User: The target is the Rieske domain of the glycine betaine monooxygenase oxygenase subunit from Chromohalobacter salexigens.

Target sequence: WLFVGMTCEIPAKGNYLTVQIGDNPIIVVRGDQGTIHAFHNVCRHRGSRLCTQAKGKVAKLVCPYHQWTYELDGRLLFAGQDMGEDFDLGAHGLKPVAVTHAGGFLFV

Starting minibinder: SPMFSDAFVDANVPRMLKHFRKNPKKAKKAMKALKNAKDPDNRKLYKLGKKAAKKGGQKAVAKLIKKFFRKNPGASDDTKVFVMAGIVAILALA

Predicted structure:
Amino acid sequence: WLFVGMTCEIPAKGNYLTVQIGDNPIIVVRGDQGTIHAFHNVCRHRGSRLCTQAKGKVAKLVCPYHQWTYELDGRLLFAGQDMGEDFDLGAHGLKPVAVTHAGGFLFV
Amino acid sequence: SPMFSDAFVDANVPRMLKHFRKNPKKAKKAMKALKNAKDPDNRKLYKLGKKAAKKGGQKAVAKLIKKFFRKNPGASDDTKVFVMAGIVAILALA
Repeated sequence: WLFVGMTCEIPAKGNYLTVQIGDNPIIVVRGDQGTIHAFHNVCRHRGSRLCTQAKGKVAKLVCPYHQWTYELDGRLLFAGQDMGEDFDLGAHGLKPVAVTHAGGFLFV
Repeated sequence: SPMFSDAFVDANVPRMLKHFRKNPKKAKKAMKALKNAKDPDNRKLYKLGKKAAKKGGQKAVAKLIKKFFRKNPGASDDTKVFVMAGIVAILALA
């Protein structure tokens, strides 16, 4: 487990922080009902960085390259019209990272 | 798995130190919480943390935290993080 920040830095739904751990860009986000999620900060479309700011607040996680849109729990909500009718959104959610907290401190 | 191993301390002391140096108000809060703890053993750890930070820096601080975790395996995760954070905050503010 590696320290990445404090829970008070992500106080409300949609608050996030980003951190680099070695070669792995990570995003930590507050979701529904106070849940905390972590993902690889990489869009599943073409591998671009999902969130480029160190901290922020969003309703959805939107890739800036082709606007692939993810729920705060990492599920792919929208992939655009060019992917075809048979495209499986459920297979293209953000890659999860294990996250925990103790004493107001976040670890991944 | 043992979350509070020697490897955990070695990996996270430098990370927490960097964070507290960027966030001195949070460091002061964590340090004062340890200094003013209800448990006299935790207040004693504040005094030991100040000595370690002054004489041996990061290595001495890490050694103190490791010793605390080994001697208190039954302490809660919150207590372990509280003590670790307070001691690292002393070093950040030194």

Advisor: All structures and binding outcomes here come from computation, not experiment.

User: Binder Phe20, in helix 1, rests against target Phe105. What does Phe20Gln do?

Advisor: Predicted binding is about the same, so the starting design remains the template. Gln20 has no lasting target contact, while binder His19 gains a hydrogen bond to target Glu9, which may offset the lost packing.

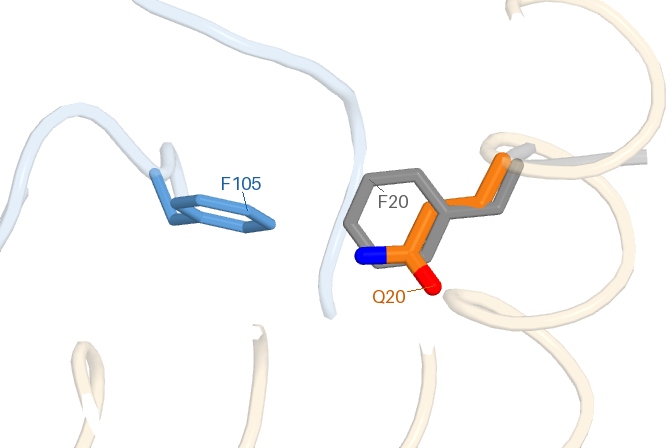
Phe20Gln beside target Phe105, with the old side chain gray, the new one orange and the target blue. Only one of the repeated predictions is pictured each time, with dashes for its possible hydrogen bonds; the description keeps to bonds found in a majority of the models.

User: Arg15, in binder helix 1, lies against target Leu2 and Phe3 and hydrogen-bonds to the latter's backbone. What about Arg15Trp?

Advisor: The modelled interaction gets far weaker, and no reliable binding arrangement emerges. A rigid indole probably cannot reproduce arginine's combination of flexible packing and a hydrogen-bonding tip.

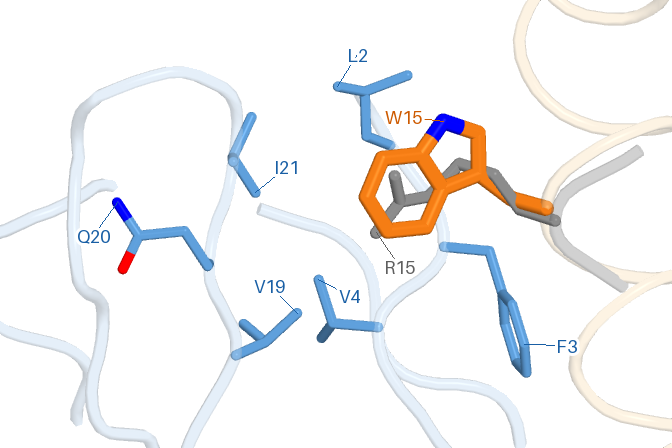
Arg15Trp with target Leu2, Phe3, Val4 and Ile21.

User: His19, a turn along the same helix, touches target Phe3 and Met6. How does His19Arg fare?

Advisor: It leaves predicted binding essentially unchanged and is not kept. Arg19 retains target Phe3, loses Met6, hydrogen-bonds to the Val4 backbone and forms a salt bridge with Glu9. The cost of taking these polar groups out of water may cancel their benefit.

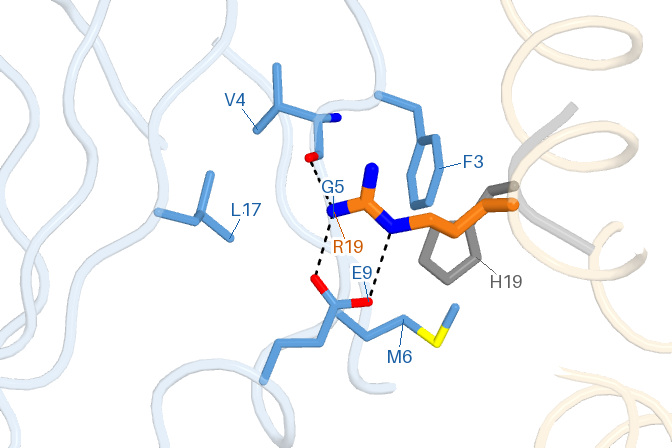
His19Arg with target Phe3, Val4, Met6 and Glu9.

User: And Phe8Ile? This helix 1 ring sits against target Trp1 and Phe107.

Advisor: The variant is predicted to bind more weakly, and its placement is uncertain. Isoleucine is still hydrophobic, but probably lacks the reach and flat face that suit these aromatic partners.

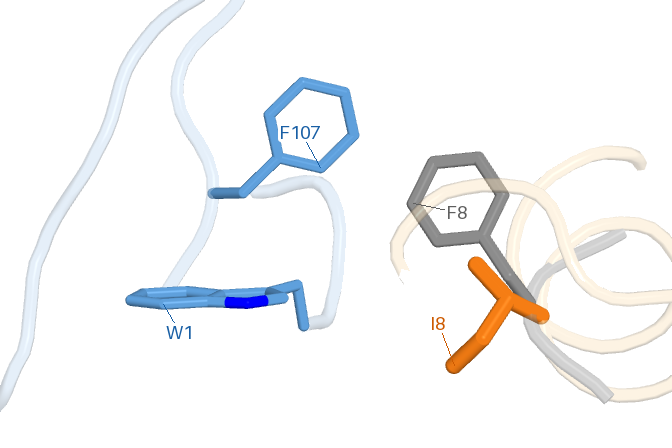
Phe8Ile with target Trp1 and Phe107.

User: In binder helix 1, Arg15 meets target Leu2 and Phe3, and its neighbor Met16 meets target Phe3 and Phe105. What if Arg15Leu and Met16Gln come together?

Advisor: The pair is predicted to weaken binding greatly, leaving no dependable model of the complex. Leucine cannot supply arginine's hydrogen bond, and glutamine brings an amide to an aromatic patch. Either or both could be responsible.

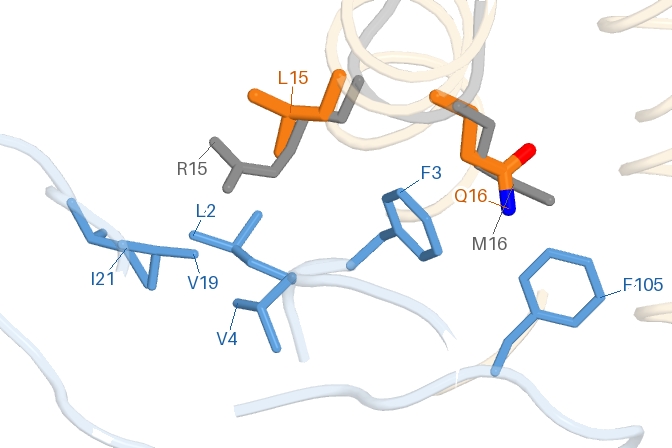
Arg15Leu and Met16Gln with target Leu2, Phe3 and Phe105.

User: Met3, in the binder's opening loop, contacts target Trp1, Thr100 and Phe107. What happens with Met3Tyr?

Advisor: The modelled interaction gets weaker. Tyr3 only grazes target Trp1, although binder Pro2 takes over target Thr100 and Phe107, and the binder's Ser1 backbone hydrogen-bonds to target Trp1. The ring seems to fit poorly where flexible methionine lay.

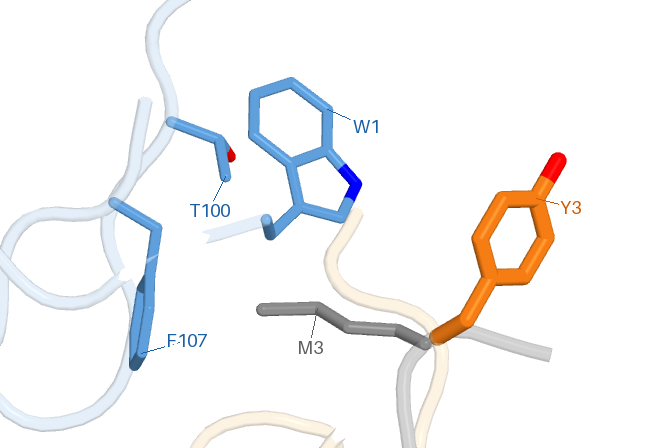
Met3Tyr with target Trp1, Thr100 and Phe107.

User: Binder Phe20 touches target Phe105, while Asp77, in binder helix 5, just brushes target Ala102. What about Phe20Tyr with Asp77Phe?

Advisor: This variant is predicted to bind far more weakly and cannot be placed with confidence. Added bulk at either site might disturb the fit, but the pair does not separate the effects.

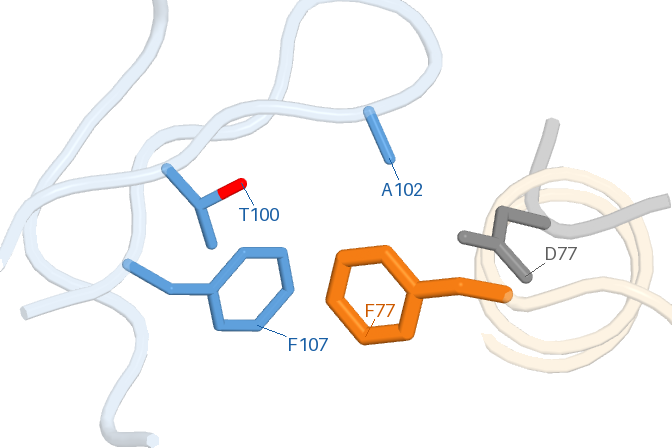
Asp77Phe with target Thr100, Ala102 and Phe107.

User: What does Met16Arg do on its own, where the binder's methionine lies against target Phe3 and Phe105?

Advisor: It is predicted to weaken binding sharply, with no trustworthy contacts to inspect. Burying a charge among those rings is probably costly. A need for a nonpolar residue would also fit the variant containing Met16Gln.

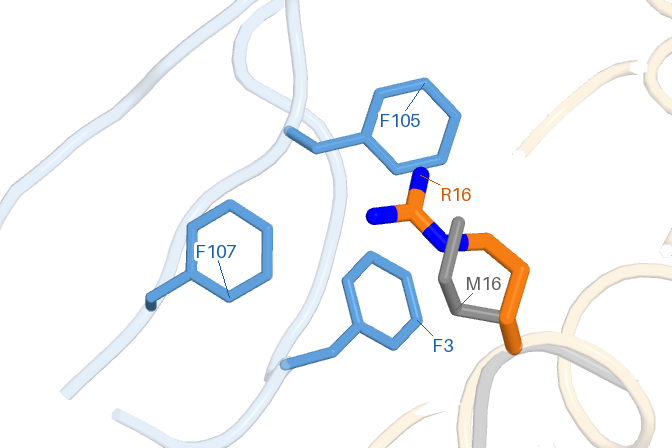
Met16Arg, overlaid on the template's pose, with target Phe3, Phe105 and Phe107.

User: Ala85, in binder helix 5, also touches target Phe105. How does Ala85Leu compare?

Advisor: The modelled interaction becomes much weaker, and the binder has no well-defined position. Alanine already reaches the ring, so there may be no room for leucine.

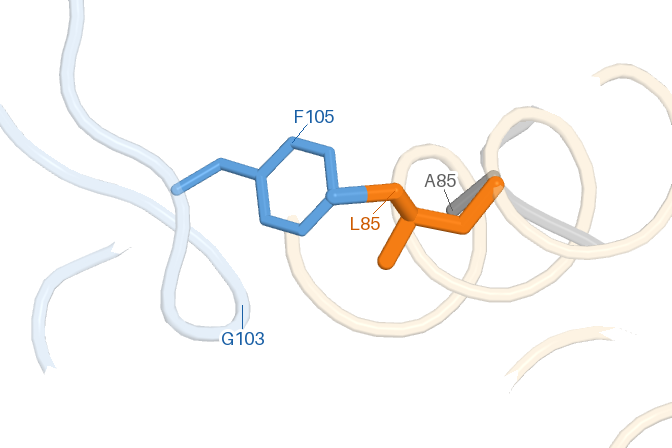
Ala85Leu with target Gly103 and Phe105.

User: Asp41, in binder helix 3, has no consistent target contact. What about Asp41Lys?

Advisor: The variant is predicted to bind more tightly and becomes the template. Lys41 makes no stable contact either, so the contacts do not explain the gain.

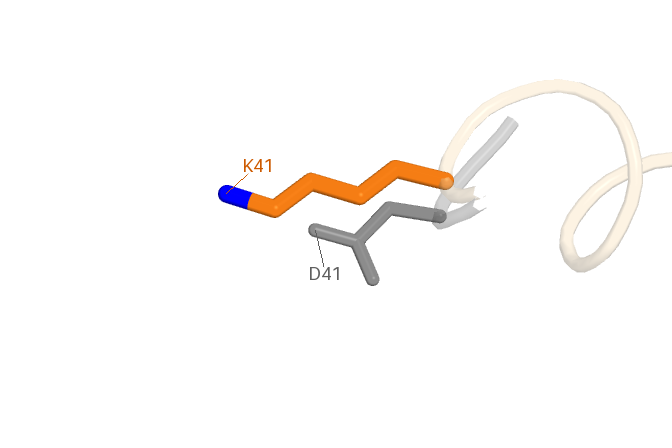
Asp41Lys, with no target residue near enough to draw.

User: On that template, what does Val81Lys do? This helix 5 valine nestles against target Ala102, Phe105 and Phe107.

Advisor: Predicted binding is far weaker, and no convincing complex forms. The likely problem is a long, charged side chain in a hydrophobic site suited to compact valine.

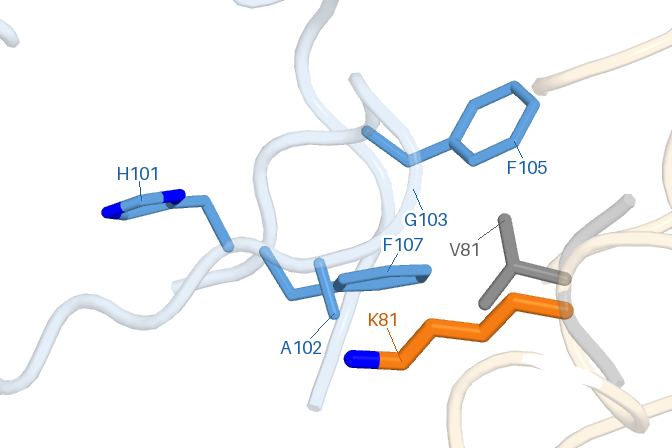
Val81Lys with target Ala102, Phe105 and Phe107.

User: Arg43, in binder helix 3, makes no regular contact with the target. And Arg43Lys?

Advisor: The modelled interaction holds about level, and the template stays. Lys43 likewise has no steady partner on the target, and it preserves the positive charge, which probably explains why little changes.

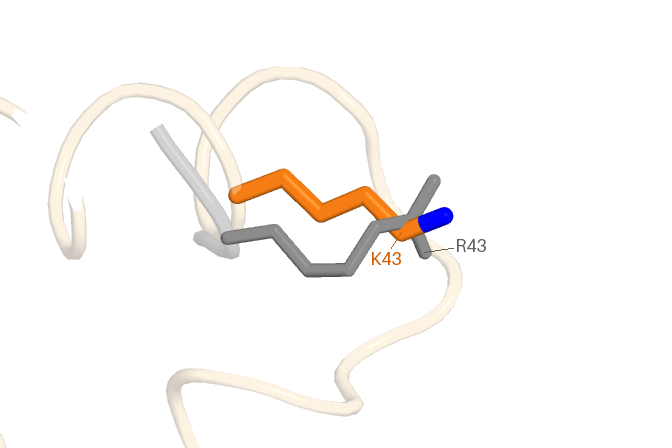
Arg43Lys, with no target residue within drawing range.

User: Returning to binder Met3 and its contacts with target Trp1, Thr100 and Phe107, what about Met3Leu?

Advisor: That is predicted to weaken binding. Leu3 keeps only target Trp1. Together with the tyrosine variant, this suggests that methionine's unbranched, flexible chain matters beyond its hydrophobicity.

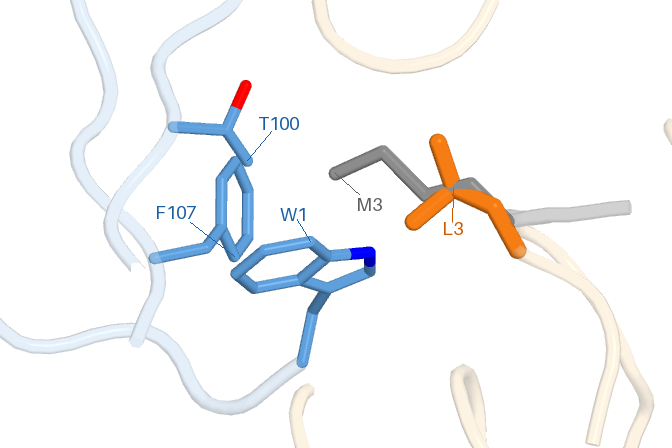
Met3Leu with target Trp1, Thr100 and Phe107.

User: Asn12, in binder helix 1, touches target Leu2 and hydrogen-bonds to the target backbone at Trp1 and Phe3. How does Asn12Met fare?

Advisor: It is predicted to bind much more weakly, with its docking unresolved. Asparagine's amide can both donate and accept hydrogen bonds, which suits an exposed strand edge. Methionine probably leaves that backbone unsatisfied.

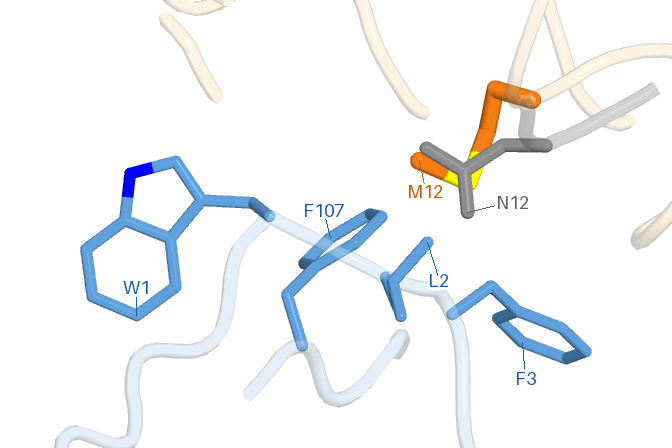
Asn12Met with target Trp1, Leu2 and Phe3.

User: Ala30, in binder helix 2, lacks a steady target contact, and Asp78, in binder helix 5, hydrogen-bonds to the backbone of target Gly103. What do Ala30Gln and Asp78Thr do together?

Advisor: The modelled interaction gets stronger, and both mutations join Asp41Lys in the template. Gln30 reaches target Phe105, while Thr78 gives up the hydrogen bond and lightly touches target Ala102 and Gly103. Binder Ser1 and target Trp1 also gain a hydrogen bond between their backbones. The added packing may help, but neither mutation can be credited alone.

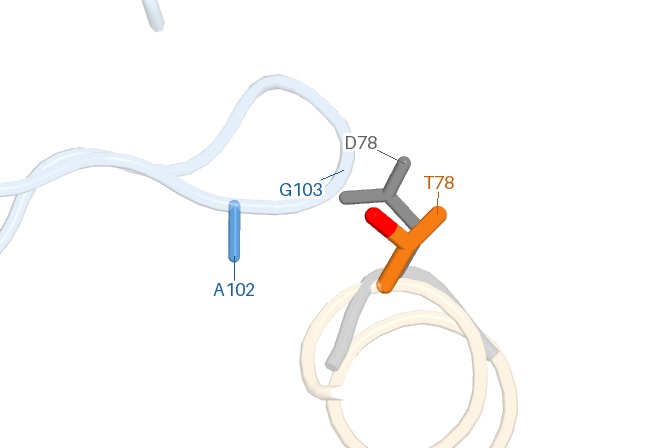
Asp78Thr with target Ala102 and Gly103.

User: What about His19Phe, where the binder's histidine meets target Phe3 and Met6?

Advisor: This mutation is predicted to strengthen binding and is carried forward. Phe19 keeps those partners and also lies against target Glu9, although binder Ser1 loses its backbone hydrogen bond. Since arginine's polar contacts bring no net gain, this site seems to reward broader nonpolar packing.

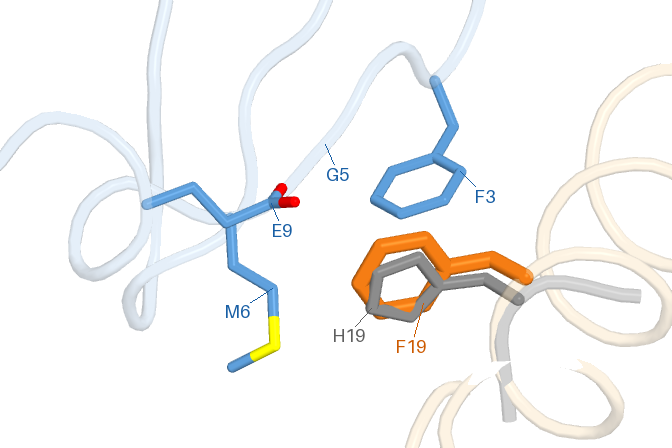
His19Phe with target Phe3, Gly5, Met6 and Glu9.

User: Binder Phe20 still rests on target Phe105. What does Phe20Tyr do alone?

Advisor: The modelled interaction gets weaker, so phenylalanine stays. Tyr20 scarcely reaches target Phe105, though binder Ser1 regains its backbone bond to target Trp1. Glutamine is tolerated here in the starting design, so lost packing may not be the whole explanation. The added hydroxyl may fit poorly in this template.

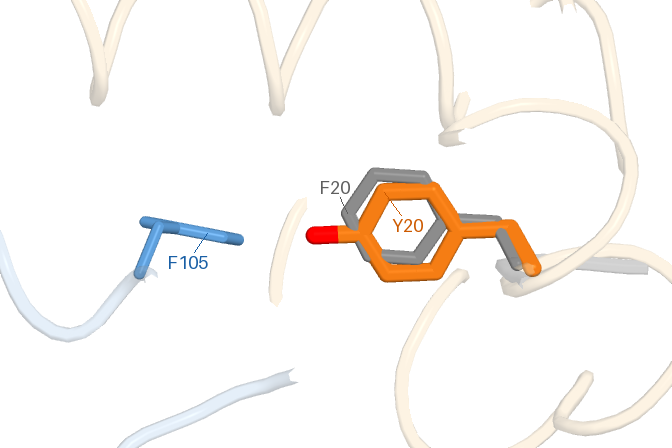
Phe20Tyr beside target Phe105.

User: Which design comes out best overall?

Advisor: The one carrying His19Phe, Ala30Gln, Asp41Lys and Asp78Thr. It is predicted to bind far more tightly than the starting design, with a confidently modelled interface.

Its sequence: SPMFSDAFVDANVPRMLKFFRKNPKKAKKQMKALKNAKDPKNRKLYKLGKKAAKKGGQKAVAKLIKKFFRKNPGASDTTKVFVMAGIVAILALA

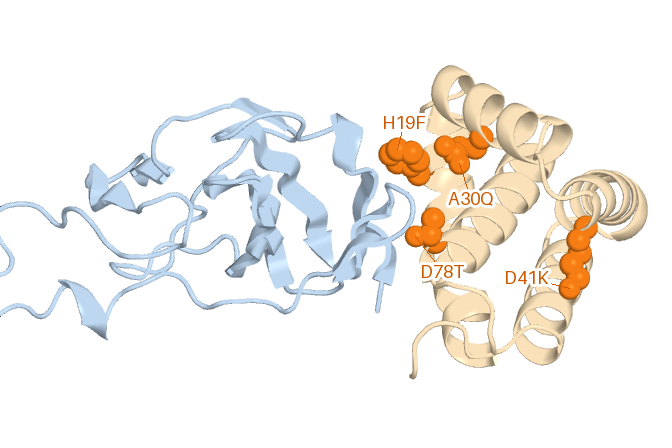
The whole final complex, with the target pale blue, the binder pale orange and the side chains changed from the start as orange spheres.

User: What does this target want from a binder?

Advisor: The predictions favor closely fitted nonpolar side chains over target Trp1, Phe3, Phe105 and Phe107. On the binder, that means flexible Met3 and Met16, aromatic Phe8 and Phe19, compact Val81 and small Ala85. They also favor binder Asn12 and Arg15, whose polar ends hydrogen-bond to the backbone at the start of the target chain.

Binder position 20 accepts phenylalanine or, in the starting design, glutamine. Gln30 and Thr78 are favored as a pair, and Lys41 helps for reasons the contacts do not reveal.

The predictions argue against positive charge at binder positions 16 and 81, extra bulk at 85, tyrosine at 20, and hydrophobic replacements at 12 and 15. Even swapping one hydrophobic residue for another at 3 or 8 weakens modelled binding, so shape appears to count alongside chemistry.